A tryptophan on a loop of the target, a DUF3786 domain-containing protein from Eubacteriales, marks a site where aromatic and aliphatic side chains lie among charged ones.

Target sequence: MEIKNNKEEVPFQHYLGQFQQMDPEDAVRRLEIPFDGSAFTLGLLDQTYTIAWPEYAISCGDPNAFALGRLQAQTFLLRYLLVGKHLPAAGTWKTFRQLPWGEVYLQPFNGRCIRRSAVTFGRDLNRFAAASRELGGVELHQGDRGFEFAVVQDYRIRVIVWEAAEEFAPNAQILFSDNFAAGFLADESVTAAELLIGAISAAMAR

Starting 70-residue minibinder: MKTVEEVLLEFIRAVANAPKEEVAAILSRLFSDFLREHGGEYSEADLEFLRIHAVMIDMLFGPPSDDDDN

The predicted pose of the binder on its target:
Amino acid sequence: MEIKNNKEEVPFQHYLGQFQQMDPEDAVRRLEIPFDGSAFTLGLLDQTYTIAWPEYAISCGDPNAFALGRLQAQTFLLRYLLVGKHLPAAGTWKTFRQLPWGEVYLQPFNGRCIRRSAVTFGRDLNRFAAASRELGGVELHQGDRGFEFAVVQDYRIRVIVWEAAEEFAPNAQILFSDNFAAGFLADESVTAAELLIGAISAAMAR
Amino acid sequence: MKTVEEVLLEFIRAVANAPKEEVAAILSRLFSDFLREHGGEYSEADLEFLRIHAVMIDMLFGPPSDDDDN
């Protein structure tokens, strides 16, 4: 209705309000993460973040910390601290379509994640690979270049890229560890992939 | 009476094949019509859930914001 000039602010302020009223010991028990009386410690995209409660002040020792600069990332962290789950992976991998509600969110996932990865990474696979290693990615023997990344706790994403050929556009595949199905809503899984793609892209641009 | 999840799914399906530029307007109309016709049947918490998730649907299905990649 009203917040037109910065629509990302609406969900951020909503979840921030809930975060400031939460019991921090709930997150400690549920996620099994440290809380030292004033701040949580949580890894995201292979970087360690300190998150003060209740003021939601986020810091990271890595000068290239991607999440600090984007409201979408900050809202993802808020939702995870509020209602996230620390779930183990069972060793299988899912396409986004295979996740709950994946089919109804498929169009934005394909546009925001698959196509963007194919176009951005498929044009320079060597820089994609270097950036992926910088983020702690583990190389896979799949596609022309493929990497597996830690996202948060035991949630992992694979990004697999095929370079363009004369008759073929570049292509990408993104796979989610199976714990995403129970651990995140489909919109959160899109955001997790977008955050990863954005972090890889930022590393490529440095 | 539909659950808030069922209502949300209807919003998603209404915008799934829409041009990105029209998504915000479609969602605004759907939510406004829902409030007028059914708002008294739902709790404040349910209505807030729908409002927040409608914004998040617009973020995902609508045009990219200035904060995305550029």
């Amino acid at each position: 209705m009203e917040i037109k000039n910065n629509k990302e602010e609406v969900p951020f302020q909503h979840y921030l309000g809930q975060f400031q009223q939460m019991d921090p010991e709930d997150a400690v028990r549920r996620l099994e993460i440290p809380f030292d009386g004033s701040a949580f410690t949580l890894g995201l995209l292979d970087q360690t973040y300190t998150i003060a409660w209740p003021e939601y002040a986020i810091s990271c020792g890595d000068p290239n910390a991607f999440a600090l600069g984007r409201l979408q990332a900050q809202t993802f962290l808020l939702r995870y601290l509020l209602v996230g789950k620390h779930l183990p992976a069972a060793g299988t991998w899912k396409t986004f379509r295979q996740l709950p509600w994946g089919e109804v969110y498929l169009q934005p996932f394909n546009g925001r994640c698959i196509r963007r990865s194919a176009v951005t990474f498929g044009r320079d696979l060597n820089r994609f690979a270097a950036a992926s290693r910088e983020l702690g990615g583990v190389e896979l023997h799949q596609g022309d270049r493929g990497f597996e990344f830690a996202v948060v706790q035991d949630y992992r994403i694979r990004v697999i890229v095929w370079e363009a050929a004369e008759e073929f556009a570049p292509n990408a595949q993104i796979l989610f560890s199976d714990n995403f199905a129970a651990g995140f809503l489909a919109d959160e899984s899109v955001t997790a992939a977008e955050l990863l793609i954005g972090a890889i892209s930022a590393a490529m641009a440095r | 009476m539909k659950t808030v999840e069922e209502v949300l799914l209807e919003f998603i399906r209404a915008v799934a094949n829409a041009p990105k530029e029209e998504v915000a307007a479609i969602l605004s109309r759907l939510f406004s019509d829902f409030l007028r016709e059914h708002g008294g049947e739902y709790s404040e918490a349910d209505l807030e859930f729908l409002r927040i998730h409608a914004v998040m649907i617009d973020m995902l299905f609508g045009p990219p914001s200035d904060d995305d990649d550029n």

Helix 1 of the binder rested on that tryptophan, Trp101, and on target Val104 and Tyr105. Helix 3 lay across target residues from Lys7 to Tyr15 and from Tyr105 to Arg112, and led into an acidic tail. All structures and outcomes here were computed rather than measured, so every effect on binding should be read as a prediction. Each step was compared with the parent sequence, the best design up to that point.

## Step 1: positions 16, 51 and 68

Three binder substitutions came together: Ala16 to Glu in helix 1, Arg51 to Asp in helix 3 and Asp68 to Glu in the tail. Ala16 had grazed target Gln107 and Arg51 target Val10, while Asp68 formed a salt bridge with target Arg112 near Glu8. The modelled interaction became much weaker. No reliable pose emerged, and the loss could not be assigned to any one substitution.

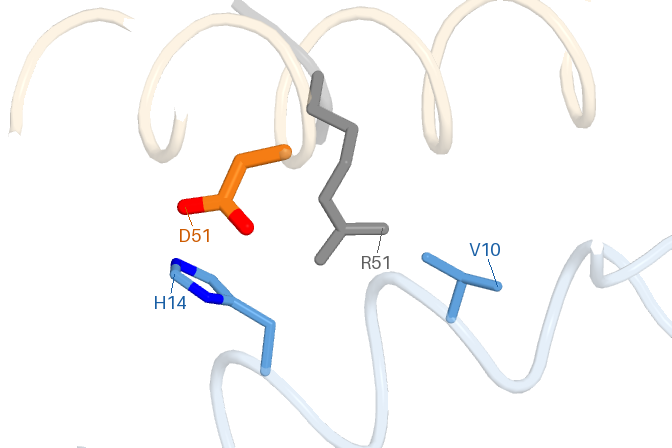
Arg51 to Asp, overlaid on the parent's pose near target Val10 and His14, with the old side chain gray, the new one orange and target residues blue. Each close-up shows one of several predicted models, with close polar atoms joined by dashes; a bond that most other predictions lack is treated as absent in the text.

## Step 2: positions 52, 68 and 69

Ile52 to Met in helix 3 accompanied Asp68 to Asn and Asp69 to Gln. Ile52 had nestled against target Pro11, His14 and Tyr15, Asp68 paired with target Arg112, and Asp69 had no lasting partner. The variant was expected to be a far weaker binder. Met52 kept the same neighbors, but the salt bridge vanished and binder Val55 and Met56 lost some packing. Either the lost charge or the more flexible side chain could have been responsible.

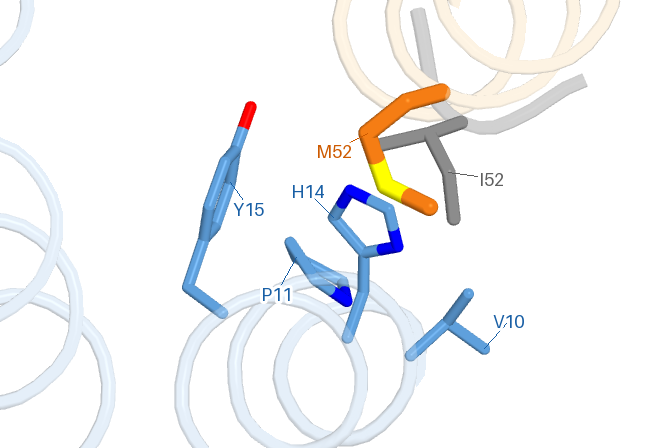
Ile52 to Met, with target Val10, Pro11, His14 and Tyr15.

## Step 3: position 61

Phe61 to Tyr added a hydroxyl to a helix 3 ring lying against target Tyr105 and Pro108. This was computed to be highly unfavorable. The tyrosine retained both contacts and hydrogen-bonded to the backbone of target Val104, a gain that perhaps did not repay stripping water from the hydroxyl.

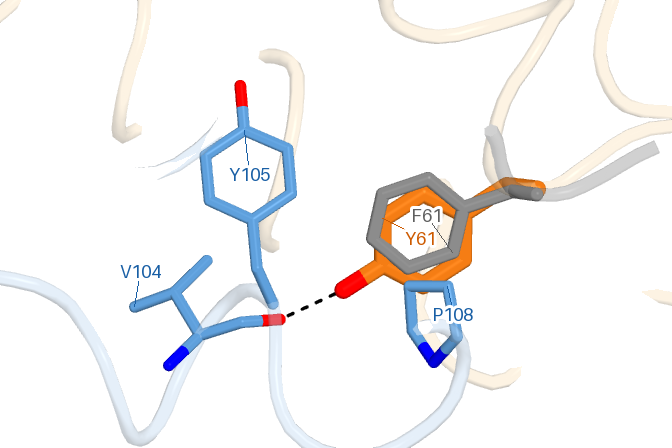
Phe61 to Tyr, with target Val104, Tyr105 and Pro108.

## Step 4: position 60

Leu60 to Val shortened a helix 3 side chain that touched target Tyr105, Pro108, Arg112 and Asp187. The substitution was predicted to weaken binding. Valine made a backbone hydrogen bond to Arg112 but no longer packed against it or Asp187, suggesting that reach mattered here.

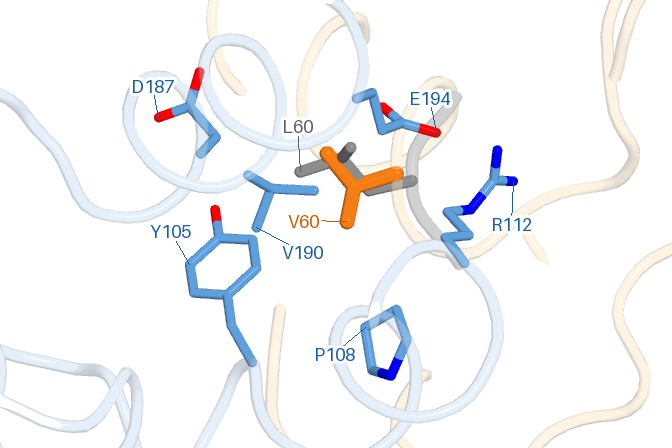
Leu60 to Val, with target Tyr105, Pro108, Arg112 and Asp187.

## Step 5: position 12

In helix 1, Ile12 to Tyr replaced a residue seated against target Trp101, Val104 and Tyr105. The result was greatly inferior by the score. Tyr12 hydrogen-bonded to Tyr105 but lost Trp101, probably because the long ring fitted this hydrophobic patch poorly.

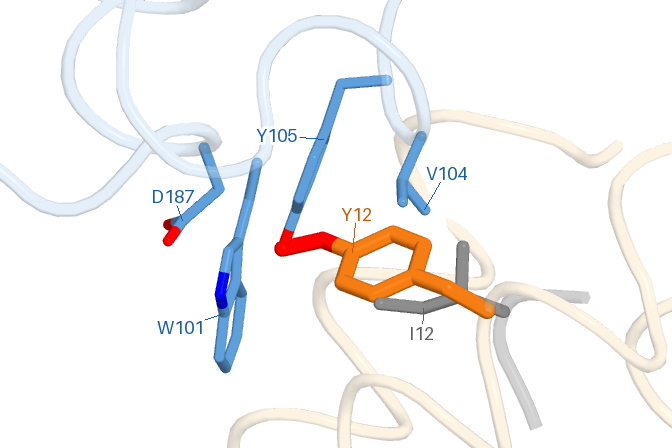
Ile12 to Tyr, with target Trp101, Val104, Tyr105 and Asp187.

## Step 6: position 51

Arg51 to Val altered a binder residue that only brushed target Val10. The modelled interaction weakened sharply. Val51 found no steady partner, and binder Met56, Met59 and Phe61 lost some packing, despite new backbone hydrogen bonds to target Arg112. Contacts at position 51 itself did not explain the loss.

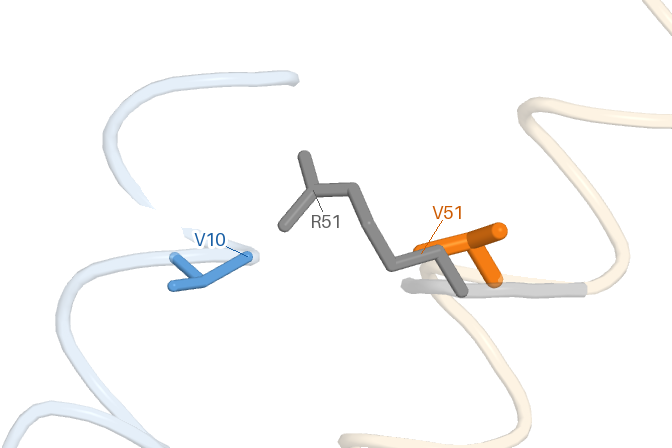
Arg51 to Val, beside target Val10.

## Step 7: position 59

Met59 to Ile changed a helix 3 residue that lay on target Lys7, Glu8 and Pro11 and made a backbone hydrogen bond to Arg112. This was predicted to strengthen binding, and the variant became the parent sequence. Isoleucine preserved those contacts, while binder Leu60 gained a backbone hydrogen bond to target Arg112 and Asp68 a salt bridge with target Arg70; Met56 left target Arg79. The stiffer side chain may have seated the helix end more firmly.

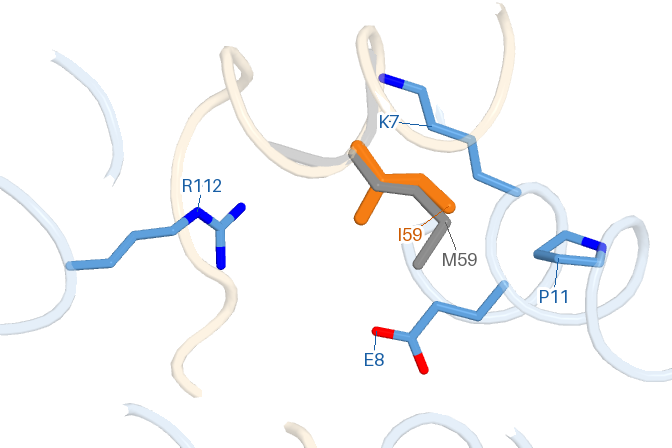
Met59 to Ile, with target Lys7, Glu8, Pro11 and Arg112.

## Step 8: position 62

Just beyond helix 3, Gly62 to Trp enlarged a loop residue with no persistent target contact. A much weaker binder was expected. Trp62 made only a backbone hydrogen bond to target Arg112, while binder Phe61 lost target Tyr105 and Asp68 lost target Arg70. The turn possibly needed glycine's flexibility.

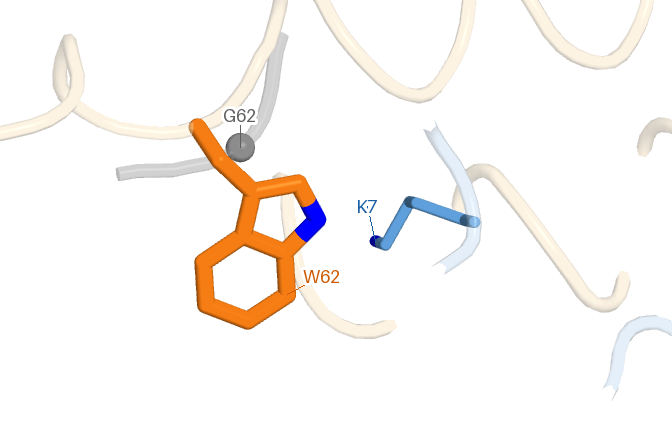
Gly62 to Trp, with target Lys7.

## Step 9: position 56

Met56 to Gln put an amide where helix 3 met target Pro11. Predicted binding was essentially unchanged, and the parent sequence was retained. Gln56 traded that packing for a hydrogen bond to target Gln72, apparently an even exchange.

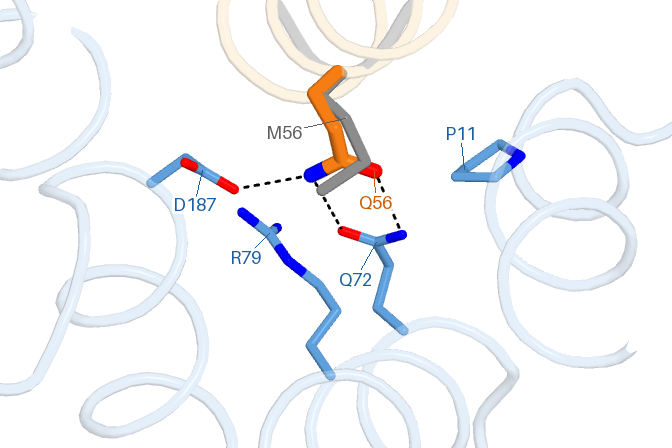
Met56 to Gln, with target Pro11, Gln72, Arg79 and Asp187.

## Step 10: position 58

Asp58 to Lys reversed the charge of the helix 3 residue salt-bridged to target Lys7. The reversal was computed to be strongly unfavorable. Lys58 held no stable contact, plausibly because Lys7 repelled it, and binder Asp68 lost its bridge to target Arg70.

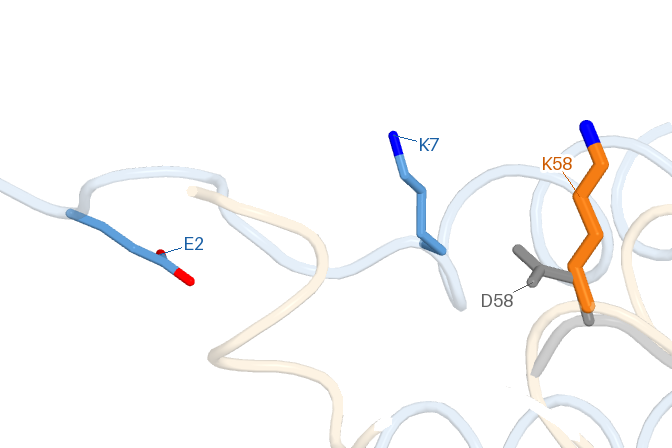
Asp58 to Lys, with target Glu2 and Lys7.

## Step 11: position 48

Glu48 to Gln neutralized a helix 3 residue that leaned on target His14 and hydrogen-bonded to it. By the score, the variant was far inferior. It could not be placed reliably on the target; since the two side chains are similar in shape, the negative charge probably mattered.

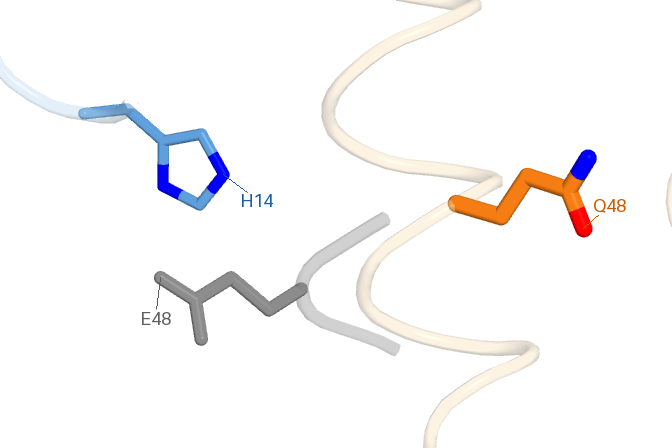
Glu48 to Gln, overlaid on the parent's pose beside target His14.

## Step 12: positions 60, 61 and 69

This step combined Leu60 to Met, Phe61 to His and Asp69 to Leu. Leu60 and Phe61 had shared target Tyr105 and Pro108, with Leu60 also reaching Arg112 and Asp187; Asp69 had no steady partner. The modelled interaction got weaker. Met60 added target Val190 to its contacts, Leu69 stayed free, and His61 lost Tyr105. The more polar ring was a plausible cause, though it was not tested alone.

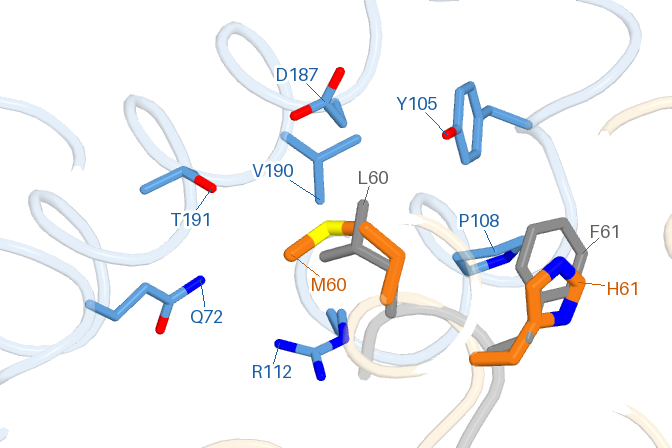
Leu60 to Met and Phe61 to His, with target Tyr105, Pro108, Arg112, Asp187 and Val190.

## Step 13: positions 8, 9 and 48

Leu8 to Thr and Leu9 to Gln in helix 1 were joined by Glu48 to Ala. Both leucines had covered target Trp101, Leu9 also met target Val104, and Glu48 engaged target His14. Together they were predicted to weaken binding severely. No dependable pose was found; losing either the hydrophobic cover or the charge might have sufficed.

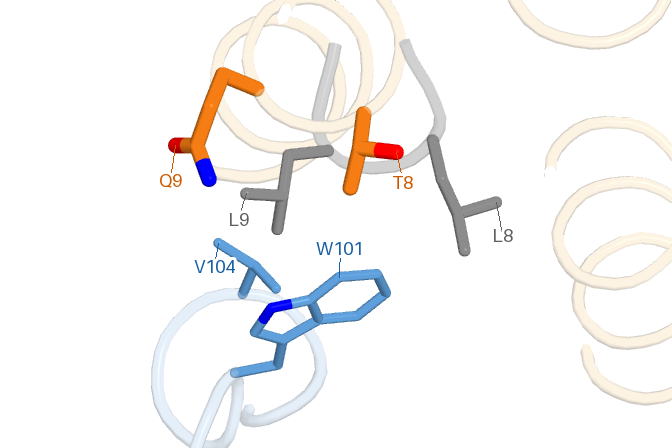
Leu8 to Thr and Leu9 to Gln, overlaid on the parent's pose with target Trp101 and Val104.

## Step 14: position 12

Ile12 to Trp introduced an indole where the binder touched target Trp101, Val104 and Tyr105. The substitution was computed to be very unfavorable. The pose was uncertain, but as with tyrosine, the ring was probably too bulky.

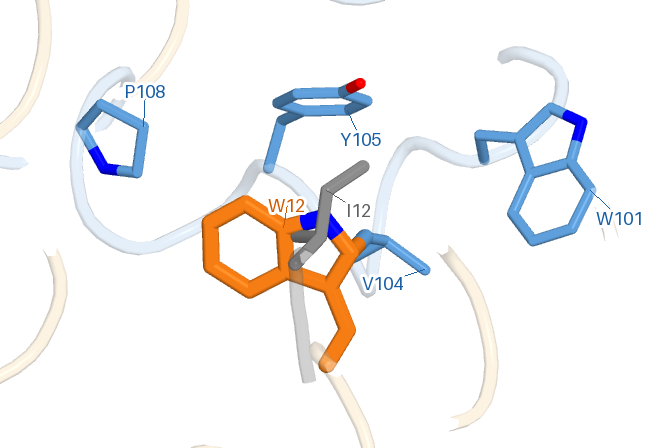
Ile12 to Trp, with target Trp101, Val104, Tyr105 and Pro108.

## Step 15: position 49

Phe49 to Tyr modified a helix 3 residue without any sustained target contact. The variant was expected to be a stronger binder and became the parent sequence. Tyr49 just skimmed target Leu185, and binder Met56 regained target Arg79. These small changes did not clearly explain the gain.

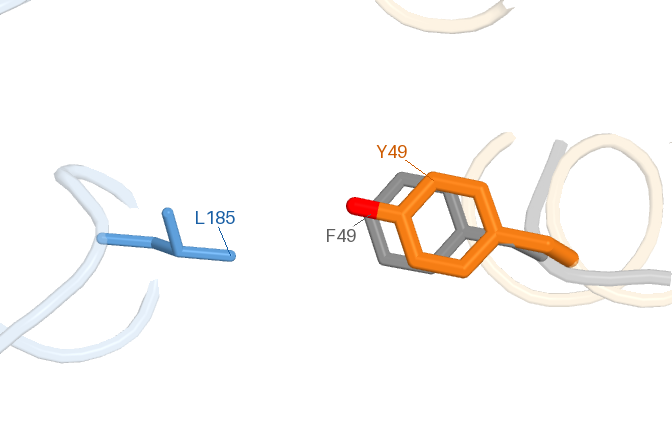
Phe49 to Tyr, near target Leu185.

## Step 16: position 9

Leu9 to Met exchanged hydrophobic side chains against target Trp101 and Val104. The modelled interaction stayed about level, and the substitution was not kept. Methionine touched the same residues, suggesting some tolerance for nonpolar shapes here.

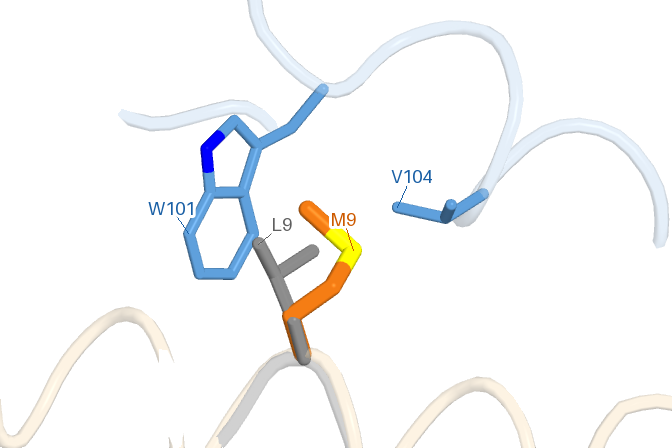
Leu9 to Met, with target Trp101 and Val104.

## Step 17: positions 12, 56 and 69

Ile12 to Val, Met56 to Gln and Asp69 to Leu were made together. In the parent sequence, Ile12 touched target Trp101, Val104 and Tyr105, Met56 touched target Pro11, Tyr15 and Arg79, and Asp69 now paired with target Arg70. The combination was superior by the score and was carried forward. Val12 kept its neighbors, Leu69 lost the salt bridge, and Gln56 retained Pro11 while hydrogen-bonding to target Gln72 and Asp187. Binder Ile59 also reached target Gln72, and Leu60 target Val190. The smaller valine may have allowed a closer fit, but no single substitution could be credited, and Gln56 alone had been neutral earlier.

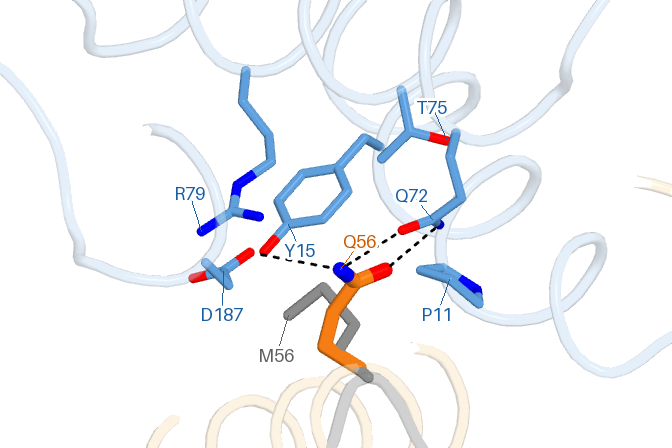
Met56 to Gln, with target Pro11, Tyr15, Gln72, Arg79 and Asp187.

## The resulting design

The best design, predicted to bind far more strongly than the start, carried Ile12 to Val, Phe49 to Tyr, Met56 to Gln, Met59 to Ile and Asp69 to Leu.

Final sequence: MKTVEEVLLEFVRAVANAPKEEVAAILSRLFSDFLREHGGEYSEADLEYLRIHAVQIDILFGPPSDDDLN

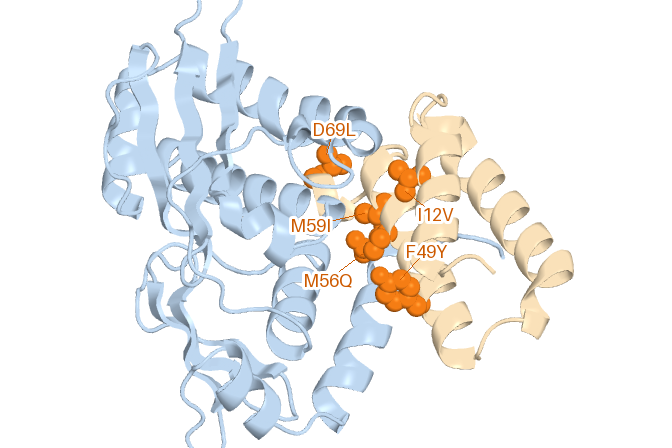
The whole final complex, with the target pale blue, the binder pale orange and side chains that differ from the start as orange spheres.

The predictions favored nonpolar binder residues over target Trp101, Val104, Tyr105 and Pro108: leucine at 8, leucine or methionine at 9, a compact branched residue at 12, leucine at 60 and phenylalanine at 61. Around target Pro11, they favored isoleucine at binder positions 52 and 59, while 56 accepted methionine or a glutamine reaching target Gln72 and Asp187. Acidic binder residues suited the polar partners, with Glu48 at target His14, Asp58 at target Lys7 and, less certainly, Asp68 at target Arg70 and Arg112. Binder Tyr49, Arg51 and Gly62 were preferred despite little direct contact. The predictions argued against aromatic bulk at 12 or 62, a shorter side chain at 60, a polar ring at 61, and neutralizing position 48 or reversing the charge at 58.